Q: The target is a bacterial antibiotic biosynthesis monooxygenase: MILRAWTGRIRTADEAEYAAYIEATGGREYLATPGCLGWQMIFRDLGDGTSEVSTLSWWTGMDAIHGFAGPEPERAVYYPEDDRFLLDRPPQVRHHRVVAGALPTGG

The starting binder is an antibody Fv: VH: QVQLVQSGAEVKKPGASVKVSCKASGYTFGPSSIHWVRQAPGQGLEWMGRILYPLGWTKYAPRLQDRVTMTRDTSTSTVYMELSSLRSEDTAVYYCARFPVRPFGKDYWGQGTTVTVSS VL: DVVMTQSPLSLPVTLGQPASISCKSSQSLLDKDGYTKLNWFQQRPGQSPRRLIYEVSKRDSGVPDRFSGSGSGTDFTLKISRVEAEDVGVYYCMQSSFDPYTFGQGTRLEIK

Modelled complex:
């Protein structure tokens, strides 16, 4: 099991609109991709009027991630509309081998 | 697979409006940006704008933003482009296109809709 | 708006010979994420356009390897190593790095 982690930064005032946007776009793409086991979006208020945002997605393996992200899996998948929100975005998306833990619950 | 099917040809007088539809054939749209591109007879391609399906967020070419409106209907998986205050120079084939969000994806184009504006 | 300028606008070519199309942008196409979103489209007679090349040099699936793209900054080139009869049509460069998206004027490729 592989965790794909993307982290960016947005204005704190935009958190609700950005969350709805990602749920309607990237979130639906995760759920539609074979081998995606789930995803979450998380925020951290940085205290300066901006928030860190991450999307976390769990995958059966790198083959499934290649089906989502293509042959350069460390490359993020962006919509043009991301430019309305993103103040900062990573040069690369990181993949993590999951070696221990319990599955996330909805709460 | 995605197929884009557009509404049929239209003949309009100057000052009228035209509304062209674009629908995914065989299943509903997934999340995507649907672009509109037009081509006057014997001329090149002109990008008119895009609409983010299903949210309905739009971006228009500045030359057209006062006359173009793009909308969507999520119940029918259809997007629309409406161009108002038509002029003879708006005579063109109007295409909808789904450009891939993922860099390795494939673009899909409608068959084109001929709009003729004549007095 | 970013202006895209193609040359030549008309390109008669003998079958089996190479073809080269230039595209110049009025500003660098390098975006804030480090990507250069210069695309090449082909429009065969009577057909809708289709994308051949994205991000300067990457071929779309199903595009023959005789098509190649190159360039950087403001200067870009599409090459066809050996022109075939099916390659007749109009070729457009298009930038999608910045809004609004803009096309070059097109290059009409014809077999002489």
């Amino acid at each position: 099991m592989i965790l794909r982690a993307w982290t960016g930064r947005i204005r704190t005032a935009d958190e609700a609109e950005y969350a709805a946007y990602i749920e309607a776009t990237g979130g639906r793409e995760y759920l539609a991709t074979p081998g995606c086991l789930g995803w979450q979006m998380i925020f951290r208020d940085l205290g300066d009027g901006t928030s860190e945002v991450s999307t976390l997605s769990w995958w059966t393996g790198m083959d499934a991630i290649h089906g989502f992200a293509g042959p350069e899996p460390e490359r993020a998948v962006y919509y043009p509309e991301d430019d309305r929100f993103l103040l900062d975005r990573p040069p690369q998306v990181r993949h993590h081998r999951v070696v221990a833990g319990a599955l996330p619950t909805g709460g | 697979q995605v197929q884009l099917v557009q509404s049929g040809a239209e003949v309009k007088k100057p000052g009228a409006s035209v509304k062209v539809s674009c629908k995914a054939s065989g299943y509903t749209f997934g999340p995507s940006s649907i672009h509109w591109v037009r081509q006057a007879p014997g001329q090149g391609l002109e990008w008119m704008g895009r609409i983010l399906y299903p949210l309905g967020w739009t971006k228009y070419a500045p030359r057209l933003q006062d006359r173009v409106t793009m909308t969507r209907d999520t119940s029918t998986s259809t997007v629309y482009m409406e161009l108002s205050s038509l002029r003879s120079e708006d005579t063109a084939v109007y295409y909808c296109a789904r450009f891939p969000v993922r860099p390795f994806g494939k673009d899909y184009w409608g068959q084109g809709t001929t709009v003729t504006v004549s007095s | 708006d970013v202006v895209m300028t193609q040359s030549p606008l008309s390109l008669p070519v003998t079958l089996g010979q190479p073809a080269s199309i230039s595209c110049k942008s009025s500003q660098s196409l390098l975006d804030k994420d480090g990507y250069t979103k210069l695309n090449w489209f082909q429009q065969r007679p009577g057909q809708s356009p289709r994308r051949l090349i994205y991000e300067v040099s990457k071929r779309d699936s199903g595009v023959p390897d005789r098509f190649s793209g190159s360039g950087s900054g403001t200067d870009f080139t599409l090459k066809i190593s050996r022109v075939e009869a099916e390659d007749v049509g109009v070729y457009y460069c298009m930038q999608s790095s910045f809004d609004p998206y803009t096309f070059g004027q097109g290059t009409r490729l014809e077999i002489k």

Where does it sit?

A: On a patch of helices and loops. Numbering is sequential along each chain; H: and L: mark the binder's heavy and light chains, and unprefixed residues belong to the target. CDR-H2 covers Tyr21, Ala24 and Thr25, H:Arg50 pairs with Glu81, and CDR-H3 reaches Glu29, Phe68 and Tyr79. The light chain meets Glu72, Arg75, Asp83 and Arg89. All structures here are predicted, and the binding outcomes are computed from their interfaces rather than measured.

Q: Take the best design so far as the parent each time. What does L:D33Y do?

A: The predicted effect is positive, and this variant becomes the parent. In CDR-L1, L:Asp33 forms a salt bridge with Arg89; tyrosine instead lies against Leu86 and Pro90. Neighboring L:Lys32 gains a hydrogen bond to the Leu86 backbone and is no longer close to the like-charged Arg89. Covering nonpolar surface and easing repulsion plausibly outweigh the lost ion pair.

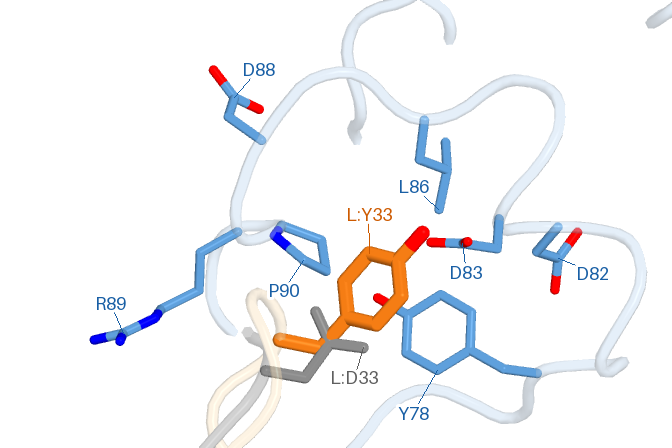
L:D33Y near Leu86, Arg89 and Pro90, with the old side chain gray, the new one orange and target residues blue. The close-ups each come from a single predicted structure, whose polar contacts are dashed; the text follows the consensus of the predictions, so the two can differ.

Q: What about H:W57I + L:Y33D?

A: It ranks far lower than the parent. The mutations remove the CDR-H2 tryptophan that spans Glu17, Tyr21, Arg84 and Phe85, along with the tyrosine on Leu86 and Pro90. No reliable pose emerges, so the new contacts are unknown, and the loss of aromatic surface is only a likely explanation.

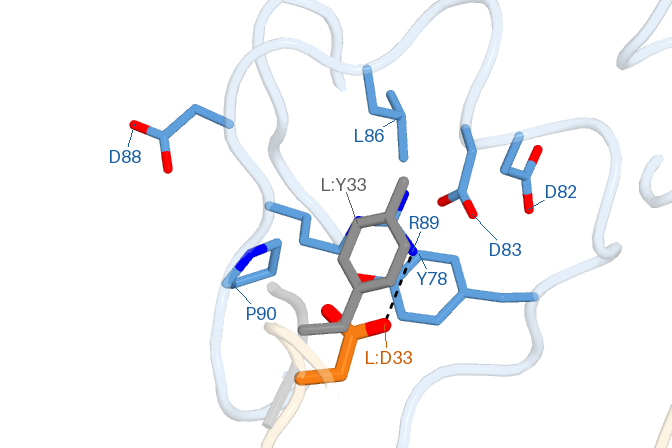
L:Y33D beside Leu86, Arg89 and Pro90.

Q: And H:L52I + L:Y33I?

A: This variant is predicted to bind more weakly. H:Leu52 in CDR-H2 touches Tyr21, Thr25, Tyr79 and Glu81, whereas isoleucine, branching nearer the backbone, reaches only Pro80 and Glu81. L:Ile33 keeps Leu86 but loses Pro90, and the hydrogen bond from H:Ser33 to Glu81 disappears. Shape seems to matter beyond hydrophobicity, though either mutation could be responsible.

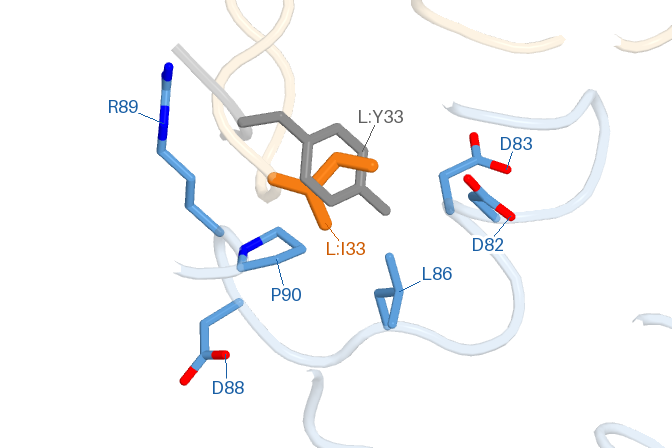
L:Y33I with Leu86 and Pro90.

Q: How does H:L52Q + H:P103A + L:Y33L fare?

A: The modelled interface deteriorates sharply. Polar H:Gln52 retains only Glu81, and alanine in CDR-H3 gives up the hold of H:Pro103 on Ala69 and Gly70. L:Leu33 meets Asp83, Leu86 and Asp88, while L:Lys32 trades its Asp83 salt bridge for a backbone hydrogen bond. The damage may be spread over several sites.

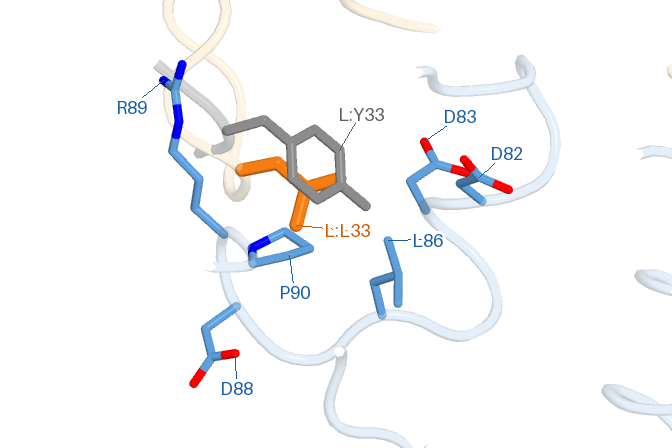
L:Y33L among Asp83, Leu86 and Asp88.

Q: What happens with H:S32M?

A: The ranking is essentially unchanged, so the parent stays. H:Ser32 in CDR-H1 only grazes Tyr79, and methionine finds no lasting partner in this model. A new contact between H:Pro54 and Ala24 brings no evident benefit.

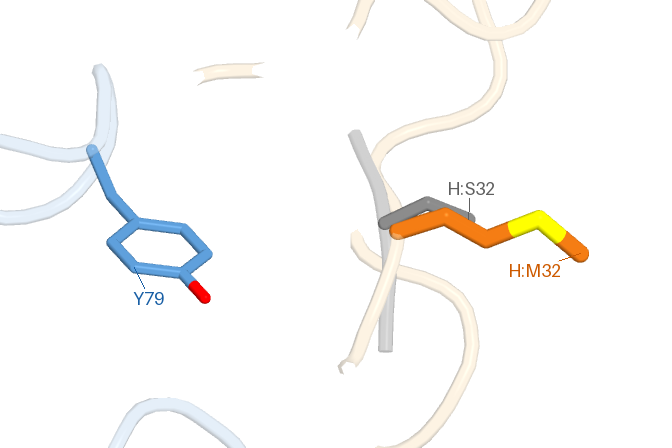
H:S32M near Tyr79.

Q: And H:S32T + H:V101T?

A: The predicted effect is neutral, and neither is kept. H:Thr32 skims Tyr79 as serine does. In CDR-H3, H:Thr101 preserves valine's contact with Tyr79 and adds a hydrogen bond between its backbone and that of Tyr78. H:Phe104 picks up Ala69, but H:Pro103 leaves Ala69 and Gly70, so gains and losses may cancel.

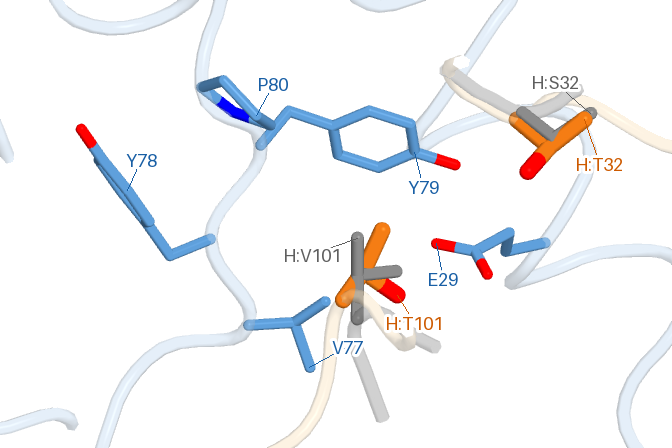
H:S32T + H:V101T around Tyr78 and Tyr79.

Q: What does H:V101I do alone?

A: It ranks about level with the parent, which stays. The extra carbon extends the contact from Tyr79 to Val77, apparently too small an addition to matter here.

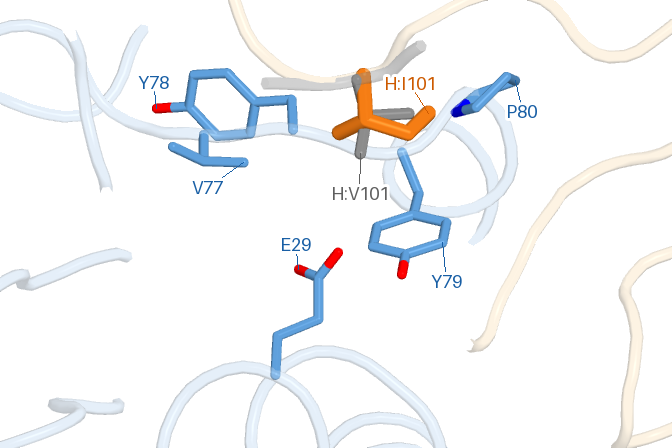
H:V101I beside Val77 and Tyr79.

Q: How about H:S33Y + H:P54V?

A: The pair is predicted to bind more tightly, and both mutations are carried forward. Like serine, H:Tyr33 in CDR-H1 touches Pro80 and hydrogen-bonds to Glu81, but it also rests against Tyr79 and Glu81. In CDR-H2, H:Pro54 hardly reaches Ala24, whereas valine settles on Ala24 and Arg28. L:Tyr35 also gains a hydrogen bond to the Ala76 backbone. Fuller packing with the polar bond intact probably helps, though neither mutation can be credited separately.

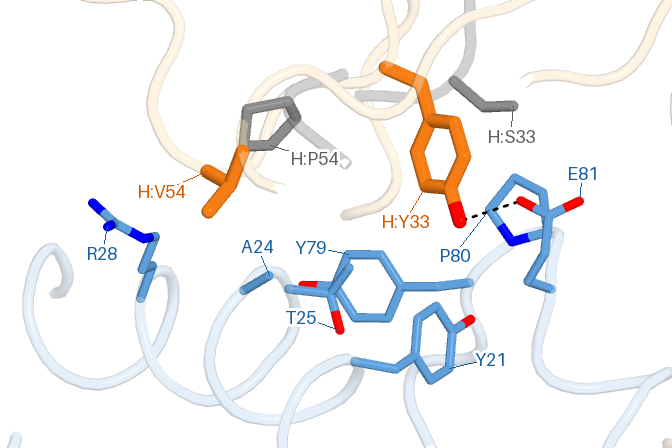
H:S33Y + H:P54V with Ala24, Arg28, Tyr79, Pro80 and Glu81.

Q: What follows from H:Y33D?

A: It is computed to be unfavorable. Aspartate keeps Pro80 but loses the ring's other contacts and the hydrogen bond, and it places a negative charge beside Glu81. Repulsion and lost packing probably both contribute.

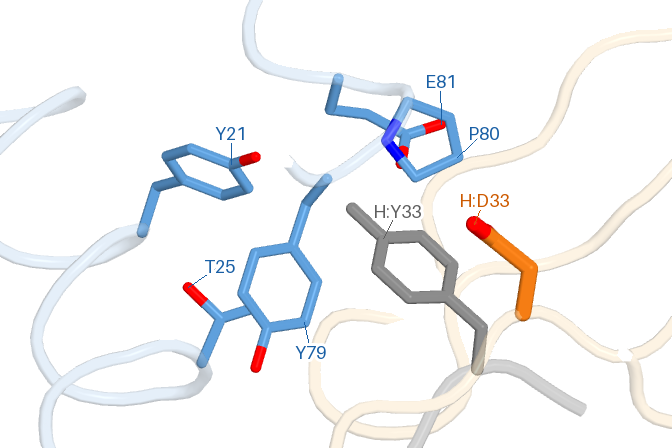
H:Y33D facing Tyr79, Pro80 and Glu81.

Q: And H:Y33M + H:V101F?

A: The predicted effect is strongly negative. H:Met33 touches only Pro80 and has no hydroxyl to offer Glu81. H:Phe101 keeps Tyr79 and adds Pro80, while H:Arg50 loses its contact with that proline. The missing hydrogen bond, crowding by the new ring, or both could be the cause.

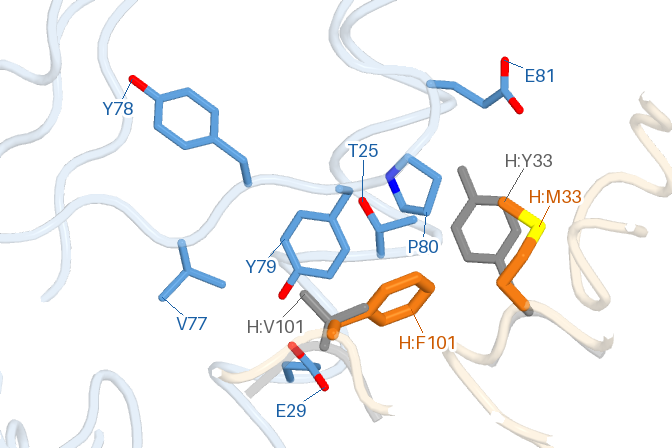
H:Y33M + H:V101F around Tyr79, Pro80 and Glu81.

Q: What about H:Y33W + H:L55F + L:Y35W?

A: This variant ranks much lower. H:Trp33 keeps tyrosine's contacts and adds Tyr21 and Thr25; H:Phe55 adds Ala20 to leucine's Tyr21 and Ala24; L:Trp35 still holds Arg75, Ala76 and Tyr78. Meanwhile H:Leu52 loses Thr25, H:Val54 loses Arg28, and L:Lys32 loses its bond to Leu86. Larger rings may displace their neighbors, but the contacts do not fully explain so large a drop.

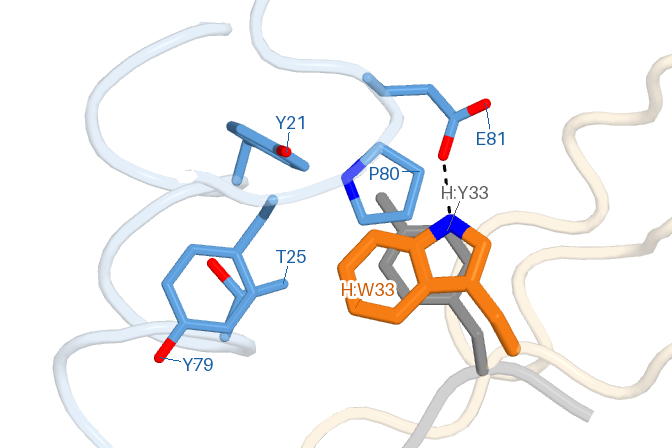
H:Y33W among Tyr21, Thr25, Tyr79 and Glu81.

Q: How does H:K59N + H:R102L compare?

A: It is predicted to bind more weakly. H:Lys59 and its replacement both lie at the fringe of Glu81. Leucine retains the packing of H:Arg102 against Glu29 and Phe68, but cannot form its salt bridge to Glu29 or its hydrogen bond to the Gly67 backbone. That loss is the likelier cause, although it is not isolated.

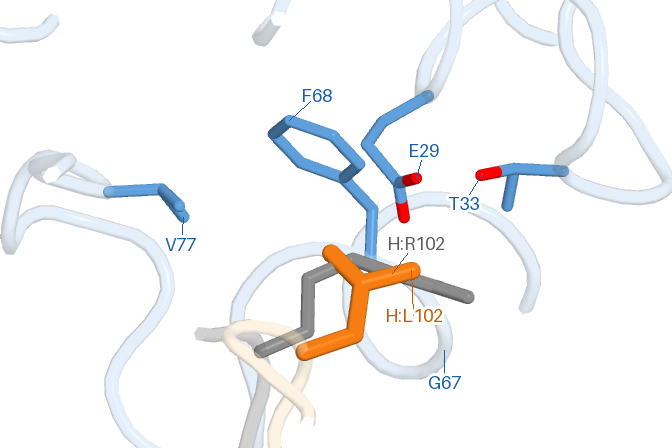
H:R102L near Glu29, Gly67 and Phe68.

Q: And L:G34Y + L:Y35E?

A: The computed result is about even, and the parent stays. L:Gly34 is marginal to the interface, and tyrosine there finds no stable contact. L:Glu35 largely gives up the packing on Arg75 and Tyr78 and the bond to Ala76, while L:Tyr33 shifts from Leu86 and Pro90 to Arg89. New contacts from H:Phe29 to Arg28 and H:Phe104 to Phe68 may compensate, but the tolerance is not clearly explained.

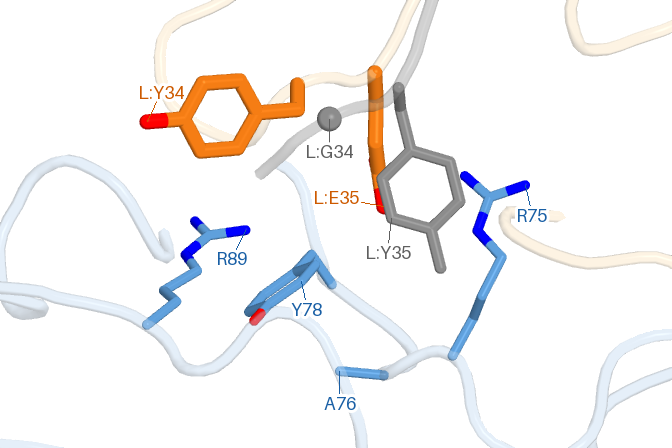
L:G34Y + L:Y35E with Arg75, Ala76, Tyr78 and Arg89.

Q: What does H:W57K do?

A: The modelled interface deteriorates greatly. In the parent, tryptophan covers Glu17, Tyr21, Glu81 and Phe85. Lysine forms a salt bridge with Glu17 but sits near positive Arg84, and H:Leu55 loses Tyr21. An ion pair apparently cannot replace a broad ring against this partly aromatic surface.

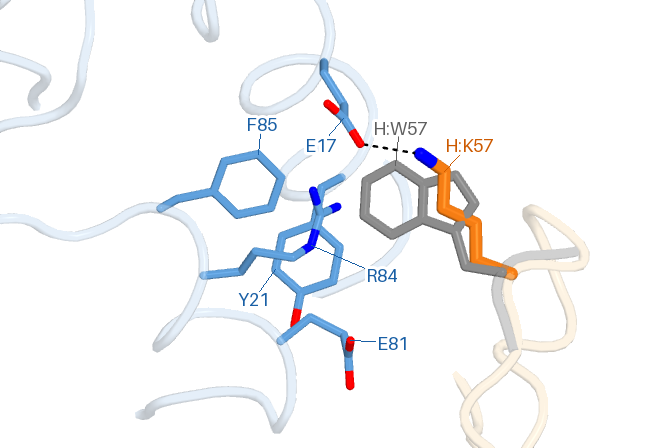
H:W57K among Glu17, Tyr21, Arg84 and Phe85.

Q: How about H:S32M + H:V101I + L:K32R?

A: The combination is computed to be favorable and becomes the parent. Where serine has no steady partner, H:Met32 now lies against Thr25, Glu29 and Tyr79. H:Ile101 adds Pro80 to Tyr79, and L:Arg32 keeps lysine's salt bridge to Asp83 and bond to the Leu86 backbone. Each heavy-chain mutation is neutral alone on an earlier parent, so the gain may reflect their pairing, the changed surroundings or the arginine.

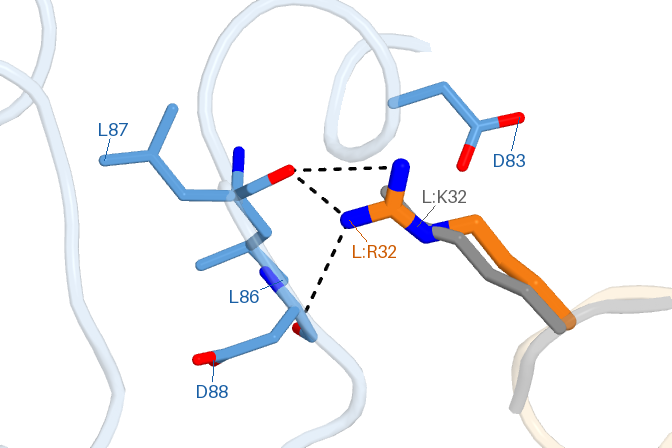
L:K32R beside Asp83 and Leu86.

Q: And H:M32N?

A: The predicted effect is negative. Shorter, polar asparagine loses the contacts with Thr25, Glu29 and Tyr79. This suggests that methionine's reach and nonpolar surface are useful in this parent.

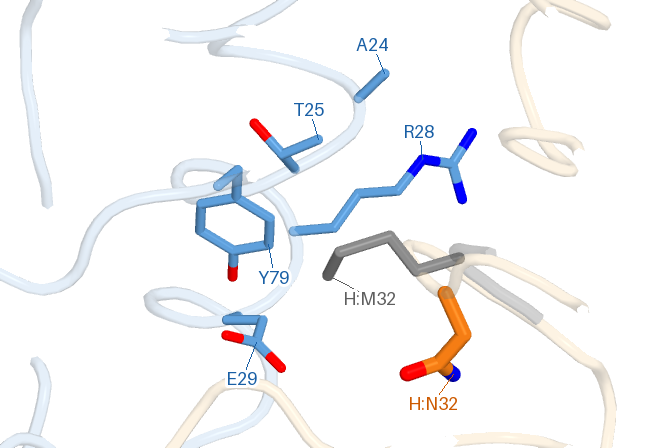
H:M32N near Thr25, Glu29 and Tyr79.

Q: Which design ranks highest overall?

A: The one carrying H:S32M + H:S33Y + H:P54V + H:V101I + L:K32R + L:D33Y. It ranks far higher than the start, and its interface is predicted with confidence. Its sequence is: VH: QVQLVQSGAEVKKPGASVKVSCKASGYTFGPMYIHWVRQAPGQGLEWMGRILYVLGWTKYAPRLQDRVTMTRDTSTSTVYMELSSLRSEDTAVYYCARFPIRPFGKDYWGQGTTVTVSS VL: DVVMTQSPLSLPVTLGQPASISCKSSQSLLDRYGYTKLNWFQQRPGQSPRRLIYEVSKRDSGVPDRFSGSGSGTDFTLKISRVEAEDVGVYYCMQSSFDPYTFGQGTRLEIK

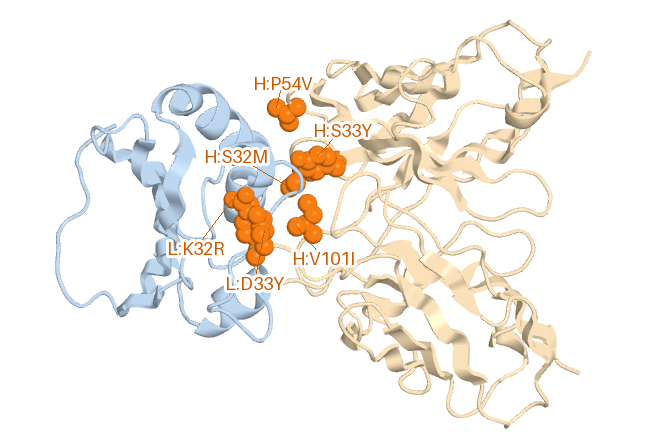
The whole final complex, with the target pale blue, the binder pale orange and side chains that differ from the start as orange spheres.

Q: What does this target want from a binder?

A: The predictions favor fitted nonpolar packing with well-placed polar partners. Single mutations give the clearest support: a broad H:Trp57 over Tyr21 and Phe85, H:Tyr33 covering Pro80 and bonding to Glu81, L:Tyr33 on Leu86 and Pro90, and, in the final surroundings, a long H:Met32 reaching Thr25 and Tyr79.

With less certainty, they favor aliphatic H:Leu52, H:Val54 and H:Leu55 along the helix from Tyr21 to Arg28, H:Val101 or H:Ile101 on Tyr79, and positive charges from H:Arg102 toward Glu29 and L:Arg32 toward Asp83. H:Arg50 pairs with Glu81 but is never varied.

They disfavor an acid beside Glu81, exchanging the key aromatic rings for charged or aliphatic side chains, and enlarging several interface residues at once, even when that adds contacts.